# Reading a minibinder interface on a STAS/SEC14 domain protein

## The starting design

The starting design is an 83-residue helical minibinder that rests mainly through helices 3 and 4 against a STAS/SEC14 domain-containing protein from Chloroflexota. All structures and outcomes here come from computational modelling of the interface, not from measurement.

Target: MKSKWIEYKGKKIFYQDFSNNFFNDKAVIAELKEVQELILTQPENSTLVLSNFSNTEITSAVMPLLNESSKKTKSHIRKTAVVGVSGIKRTLGDLLSKITGQSLMYFNDENEAKDWLAQD

Starting binder: NEMKKFKKAIKKMIKIVKKAKKSGMPDDEIFNKLKSVYDEELGGKNTEWAHAAYMALNMTMNIIVDYGSFDKAIEFLELAAKI

This is the structural model for those sequences.
């Protein structure tokens, strides 16, 4: 599993590493299953998540599985920051963050994402 | 082109969500109707616009189900149609 726990400014953040998979849906799906299992072991409303999709396309084969996993894990997650999303998907992400009051936010810079997650 | 199909799909999704608000449509029926629009306009395509359309569909359902707000979902889709 590429994903790991990191410590940043005294906070424990789960780093979901989906990066550098390009169109390799099988690699994304495999990582997603492992990440889901780990998050489900965490206390309710406890986990700070940084998701990295750099150099990875979220395809029509992957998207339903991401949605299903998100529904299963949502109650365990406190905040999510996303990096590595650009173009139209980033624009949609920014709109979602604005509409929903920013419990999930998109960033260009990983350090900004970690700073935001560490704010509490 | 794919951008035009994306915007067409989003506009159809707006109509569905507005109808769902008025009728009290169940969440599963809303999803299936939104998915049918995606399938018709962009289904099976492995393009940035097709992936964005499916992402917008899922974001719409998250707003309806998790935030309990048809109005916010409609606002989201109306902004997405202007991309």
């Amino acid at each position: 599993m590429k994903s790991k726990w990191i410590e940043y400014k005294g906070k424990k953040i789960f780093y979901q590493d989906f990066s550098n998979n390009f169109f390799n849906d099988k690699a994304v799906i495999a990582e997603l299953k492992e990440v889901q299992e780990l998050i489900l072991t965490q206390p309710e409303n406890s986990t700070l998540v940084l998701s990295n999709f750099s150099n990875t396309e979220i395809t029509s084969a992957v998207m339903p599985l991401l949605n299903e996993s998100s529904k299963k894990t949502k109650s365990h997650i406190r905040k999510t920051a996303v990096v590595g999303v650009s173009g139209i998907k980033r624009t949609l992400g920014d709109l979602l963050s604005k509409i929903t009051g920013q419990s999930l936010m998109y960033f260009n810079d990983e350090n900004e994402a970690k700073d935001w997650l560490a704010q509490d | 082109n794919e951008m035009k199909k994306f915007k067409k799909a989003i506009k159809k999704m707006i109509k569905i969500v507005k109808k769902a608000k008025k009728s009290g449509m169940p969440d599963d029926e809303i999803f299936n109707k939104l998915k049918s629009v995606y399938d018709e306009e962009l289904g099976g395509k492995n393009t940035e616009w097709a992936h964005a359309a499916y992402m917008a569909l899922n974001m719409t359902m998250n707003i309806i189900v998790d935030y309990g707000s048809f109005d916010k979902a409609i606002e989201f889709l109306e902004l997405a149609a202007k991309i």

Binder helix 3 runs from the target's E57–S60 loop, I88 and K89, past M63 and N67, to K74 and T100. Helix 4 covers a hydrophobic patch formed by the target's L92, L95, L96 and I99. Every substitution is in the binder, and each mutant is compared with the baseline, the top-ranked design at that point.

## Helix 3 and the loop before it

What happens with F6L and A56E together? F6, in helix 1, has no consistent target contact, while A56 in helix 3 rests against the target's L92.

Prediction: The mutant ranks far worse, and no reliable bound arrangement emerges. Burying a carboxylate against leucine is a plausible cause, but F6L could also disturb the binder's fold.

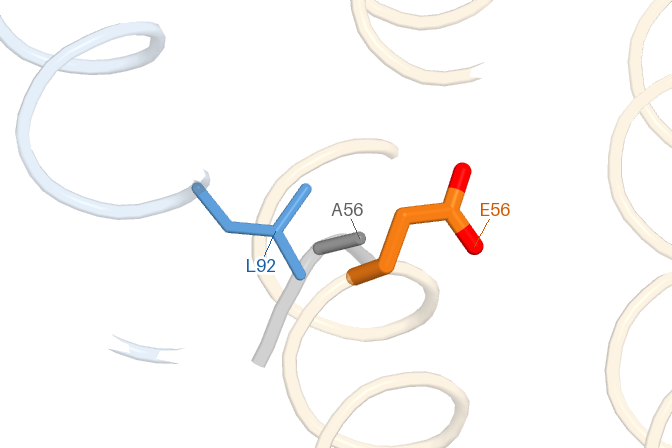
A56E beside target L92, with the old side chain in gray, the new one in orange and target residues in blue. The close-ups each come from a single predicted structure, whose polar contacts are dashed; the text counts only contacts that most of the models share.

What does H51N do? H51 hydrogen-bonds to the target's E57 and the backbone of I58, and lies against T59, S60 and K89.

Prediction: Computed binding is about the same. N51 retains only the hydrogen bond to E57, suggesting that a smaller polar group suffices in this setting.

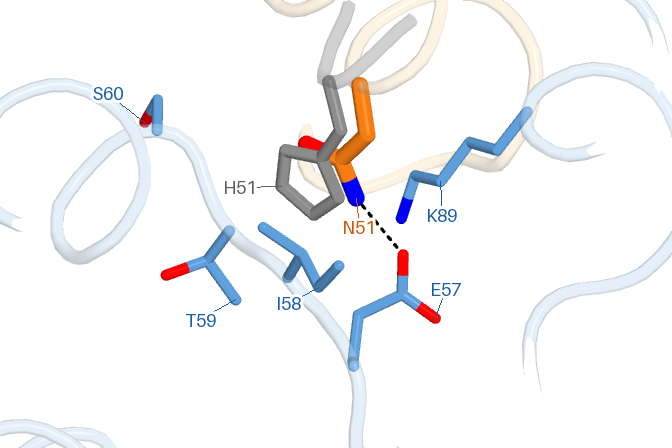
H51N with target E57, I58, T59, S60 and K89.

How do H51Q and D66E fare together? H51 meets the target's E57–S60 loop, while D66, at the far end of helix 3, forms a salt bridge with target K74.

Prediction: The ranking hardly moves. Q51 hydrogen-bonds to E57 and K89 and touches T59, while E66 contacts K74 without the salt bridge. Preserving polarity at one site and charge at the other may explain the tolerance.

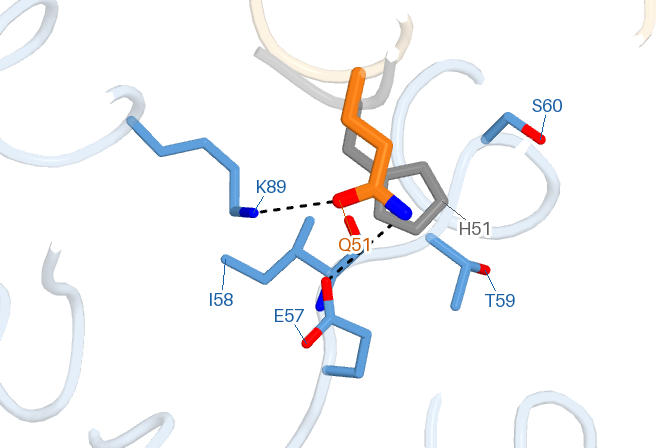
H51Q with target E57, I58, T59, S60 and K89.

What follows from K45S? K45, in the loop before helix 3, only grazes the target's S60.

Prediction: Expected affinity is essentially unchanged. S45 makes no lasting target contact, and binder H51 loses its packing against K89. The lysine probably contributed little.

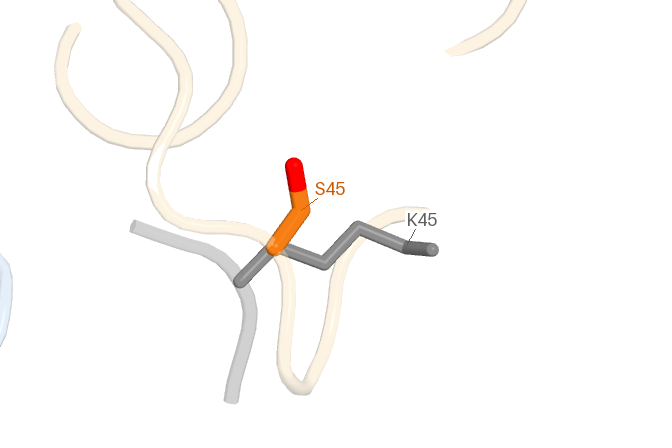
K45S, with no target residue near enough to be drawn.

## Helix 4 and the binder's tail

What is the effect of I83K? The binder's last residue lies against the target's I88, T91 and L92.

Prediction: The mutant ranks level with the baseline. K83 touches only T91, binder F6 now reaches I88, and H51 loses its packing against K89. At the chain's end, lysine can probably keep its charge in water.

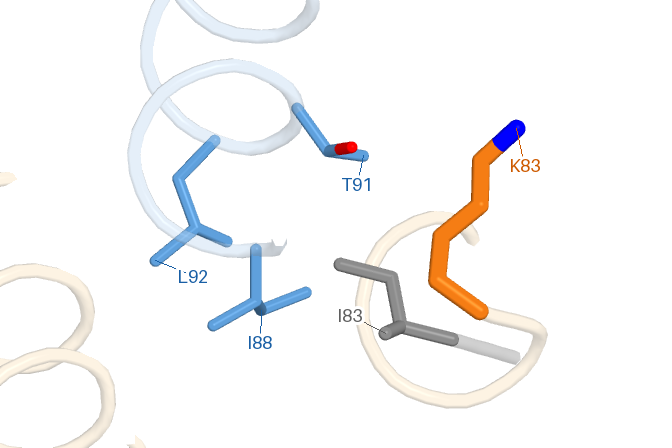
I83K with target I88, T91 and L92.

How does F76I compare? F76 in helix 4 spans the target's L92, L95, L96 and I99.

Prediction: Computed binding holds steady. I76 keeps L95, L96 and I99 but misses L92, and the contacts of binder H51 with K89 and A56 with L92 lapse. The patch apparently does not require an aromatic ring.

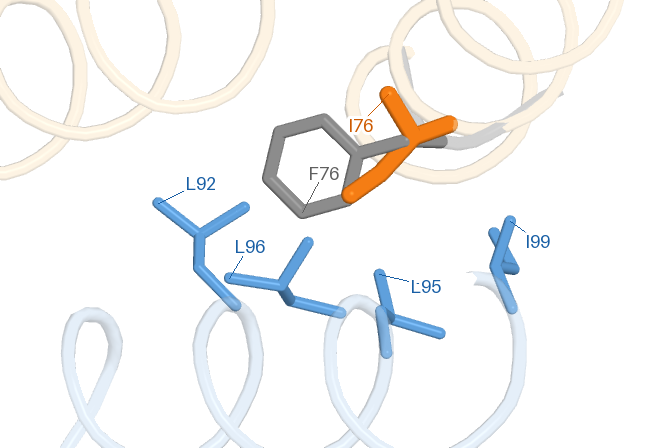
F76I with target L92, L95, L96 and I99.

## Facing the target's M63 to K74

What does V65E do? V65 sits late in helix 3 and has no regular contact with the target.

Prediction: This substitution is predicted to improve binding, and it joins the baseline. E65 forms a salt bridge with the target's K71. The longer, negative side chain likely helps by engaging a lysine that valine could not use.

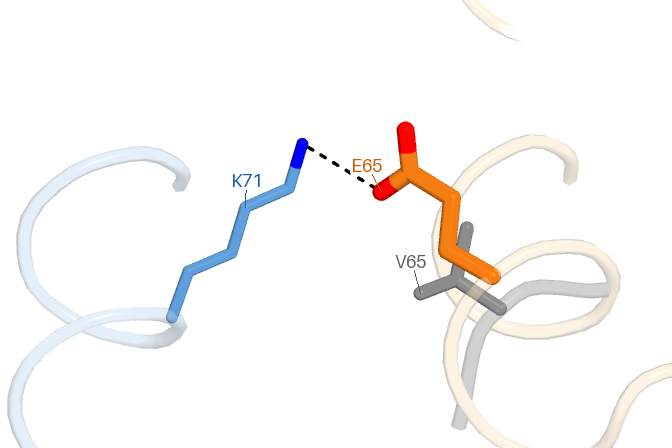
V65E with target K71.

What does Y54E do? Y54, midway along helix 3, lies against the target's M63 and P64.

Prediction: The ranking is much the same, so tyrosine stays. E54 keeps M63 and loses P64. The ring seems dispensable, and the new charge finds no salt-bridge partner.

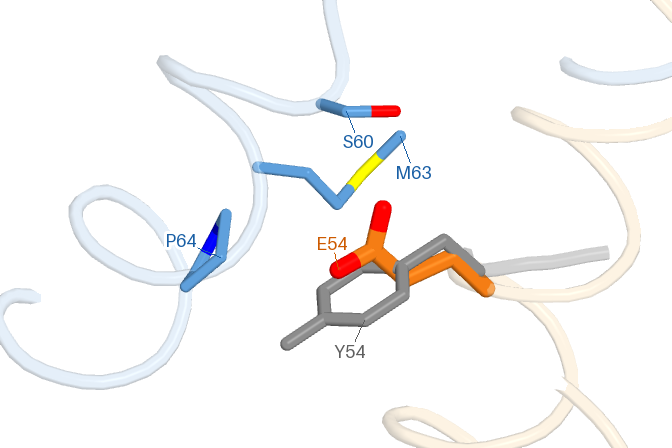
Y54E with target S60, M63 and P64.

What happens with N62D? N62 in helix 3 only brushes the target's N67 and K71.

Prediction: The mutant is expected to enhance affinity and becomes the baseline. D62 merely skims K74, while binder H51 gains a hydrogen bond to K89 and M55 loses its packing against L92. Direct contacts explain little, but added negative charge near K71 and K74 is a reasonable cause.

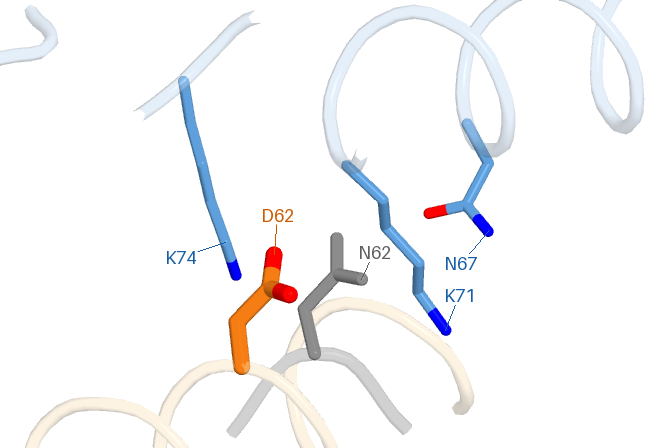
N62D with target N67, K71 and K74.

## Around the target's hydrophobic helix

How does A52M fare? A52, early in helix 3, sits against the target's I88.

Prediction: Computed binding goes down sharply. M52 touches I88, K89 and L92, and binder I83 gains L95, but H51 loses its hydrogen bond to K89. Methionine may be too bulky to let the helix settle, so extra contacts need not mean a better fit.

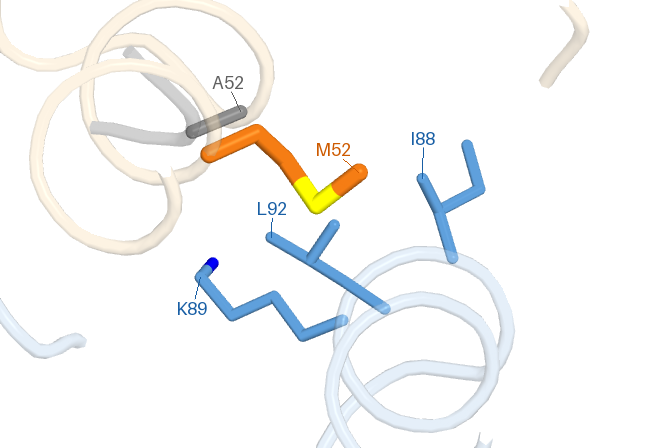
A52M with target I88, K89 and L92.

What comes of pairing N58S with F76V? N58 in helix 3 hydrogen-bonds to the target's N67, and F76 currently contacts L92, L95 and L96.

Prediction: The pair ranks about even with the baseline. S58 preserves the bond to N67, while V76 touches only I99. Binder K45 and H51 gain hydrogen bonds to S60 and M55 regains L92, but H51 lets go of K89 and K72 loses a bond to the I99 backbone. These shifts may offset one another.

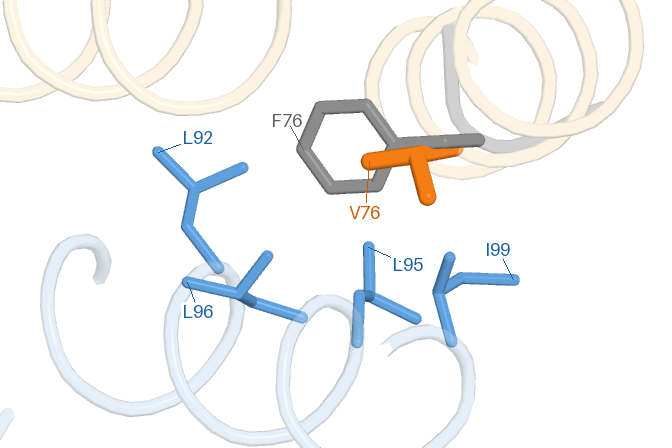
F76V with target L92, L95, L96 and I99.

What about E48W with Y67Q? At opposite ends of helix 3, E48 rests against the target's I88 and Y67 against T100.

Prediction: The combination is predicted to impair binding. W48 only grazes E57, I88 and K89, while Q67 still meets T100. Hydrogen bonds from binder H51 to K89 and K72 to the I99 backbone disappear. Losing an acid near K89 or a ring beside T100 could each be responsible.

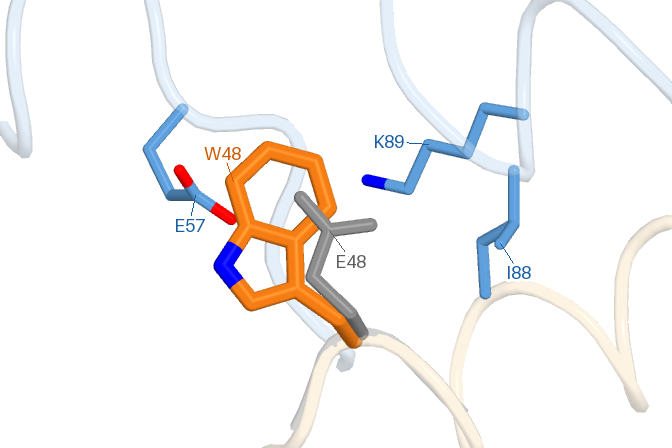
E48W with target E57, I88 and K89.

## The two ends of helix 3

What is the effect of D66L? D66 forms a salt bridge with the target's K74.

Prediction: The mutant ranks lower. L66 still touches K74 but cannot complement its charge. Since the earlier mutant carrying E66 held its rank without the salt bridge, negative charge may matter more here than exact pairing.

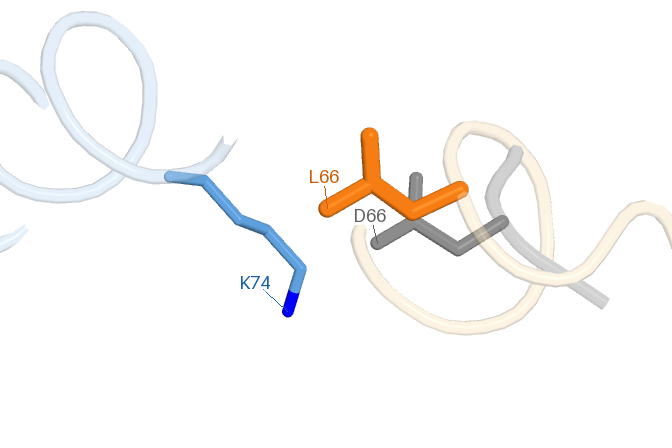
D66L with target K74.

How does Y67F compare? Y67 lies against the target's T100.

Prediction: Expected affinity stays about where it was. F67 keeps that contact, suggesting that the hydroxyl adds little in this baseline.

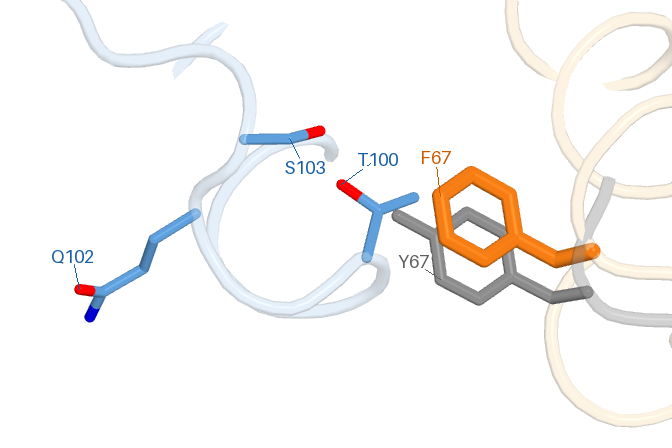
Y67F with target T100, Q102 and S103.

What happens when K45N accompanies A52W? K45 lightly brushes the target's S60, and A52 rests against I88.

Prediction: The mutant ranks far lower, with no trustworthy model of the complex. Crowding by tryptophan is the likelier cause, given the results of A52M and K45S, though neither of the present substitutions is tested alone.

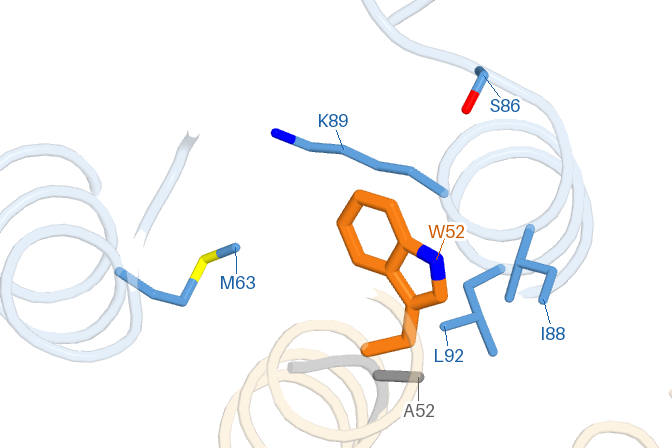
A52W with target M63, S86, I88, K89 and L92.

What happens when F6Y accompanies A52G? F6 in helix 1 makes no persistent target contact, while A52 touches the target's I88.

Prediction: Computed binding goes up, and both substitutions enter the baseline. Y6 just reaches L92, and G52 lightly meets I88 and L92. Binder Y67 gains a hydrogen bond to the T100 backbone, and F76 regains I99. Removing a methyl group may let helix 3 settle better, consistent with the bulkier variants, but Y6 could share the credit.

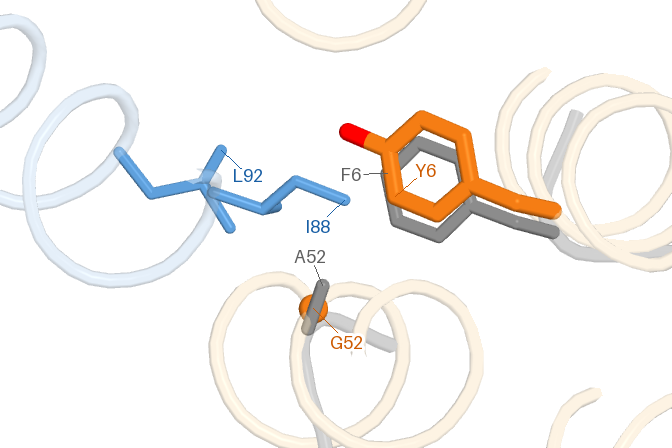
A52G and F6Y with target I88 and L92.

How do I16V and H51N fare together? I16 in helix 1 has no stable target contact. H51 now hydrogen-bonds to the target's K89 and the backbones of I58 and S60, and lies against T59 and M63.

Prediction: The pair is expected to reduce affinity greatly. V16 stays clear of the target and N51 only skims the histidine's former partners, although binder E48 gains packing against I88 and A56 against L92. H51N alone was neutral earlier, so either histidine matters more in this baseline or I16V disturbs the binder's fold.

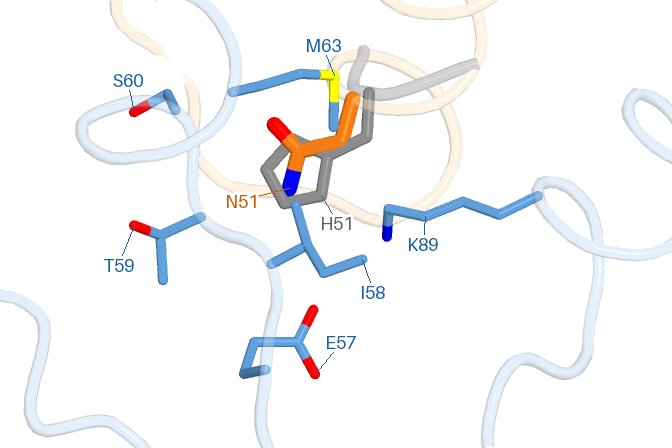
H51N with target E57, I58, T59, S60, M63 and K89.

## What this target wants

The best design carries F6Y, A52G, N62D and V65E. It ranks far higher than the start, and its interface is predicted with confidence.

Final binder: NEMKKYKKAIKKMIKIVKKAKKSGMPDDEIFNKLKSVYDEELGGKNTEWAHGAYMALNMTMDIIEDYGSFDKAIEFLELAAKI

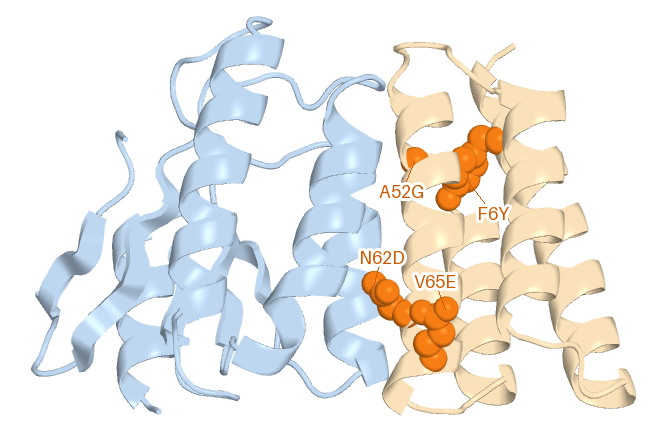
The final complex, with the target in pale blue, the binder in pale orange and side chains that differ from the start as orange spheres.

The predictions favor acidic side chains at binder positions 62, 65 and 66. In the final model, D62 and E65 form salt bridges with the target's K71, and D66 with K74. They also favor a very small residue at 52, beside the target's I88 and L92, with glycine tested only alongside Y6.

Near the target's I58–S60 loop and K89, histidine is the safest choice at binder position 51, accompanied by E48, which pairs with K89 in the final model. A small polar residue at 58 suits target N67, and either tyrosine or phenylalanine at 67 suits T100.

The target's hydrophobic surface is covered by binder W49, M55, M59, I63, F76 and L79, of which only F76 is varied, and it tolerates smaller hydrophobic replacements. Positions 45, 54 and 83 also show some latitude.

The predictions argue against bulk at 52 and against trading the charge at 66 for a hydrophobic side chain. More tentatively, because these changes came in pairs, they discourage charge at 56, tryptophan at 48, glutamine at 67, and asparagine at 51 combined with valine at 16.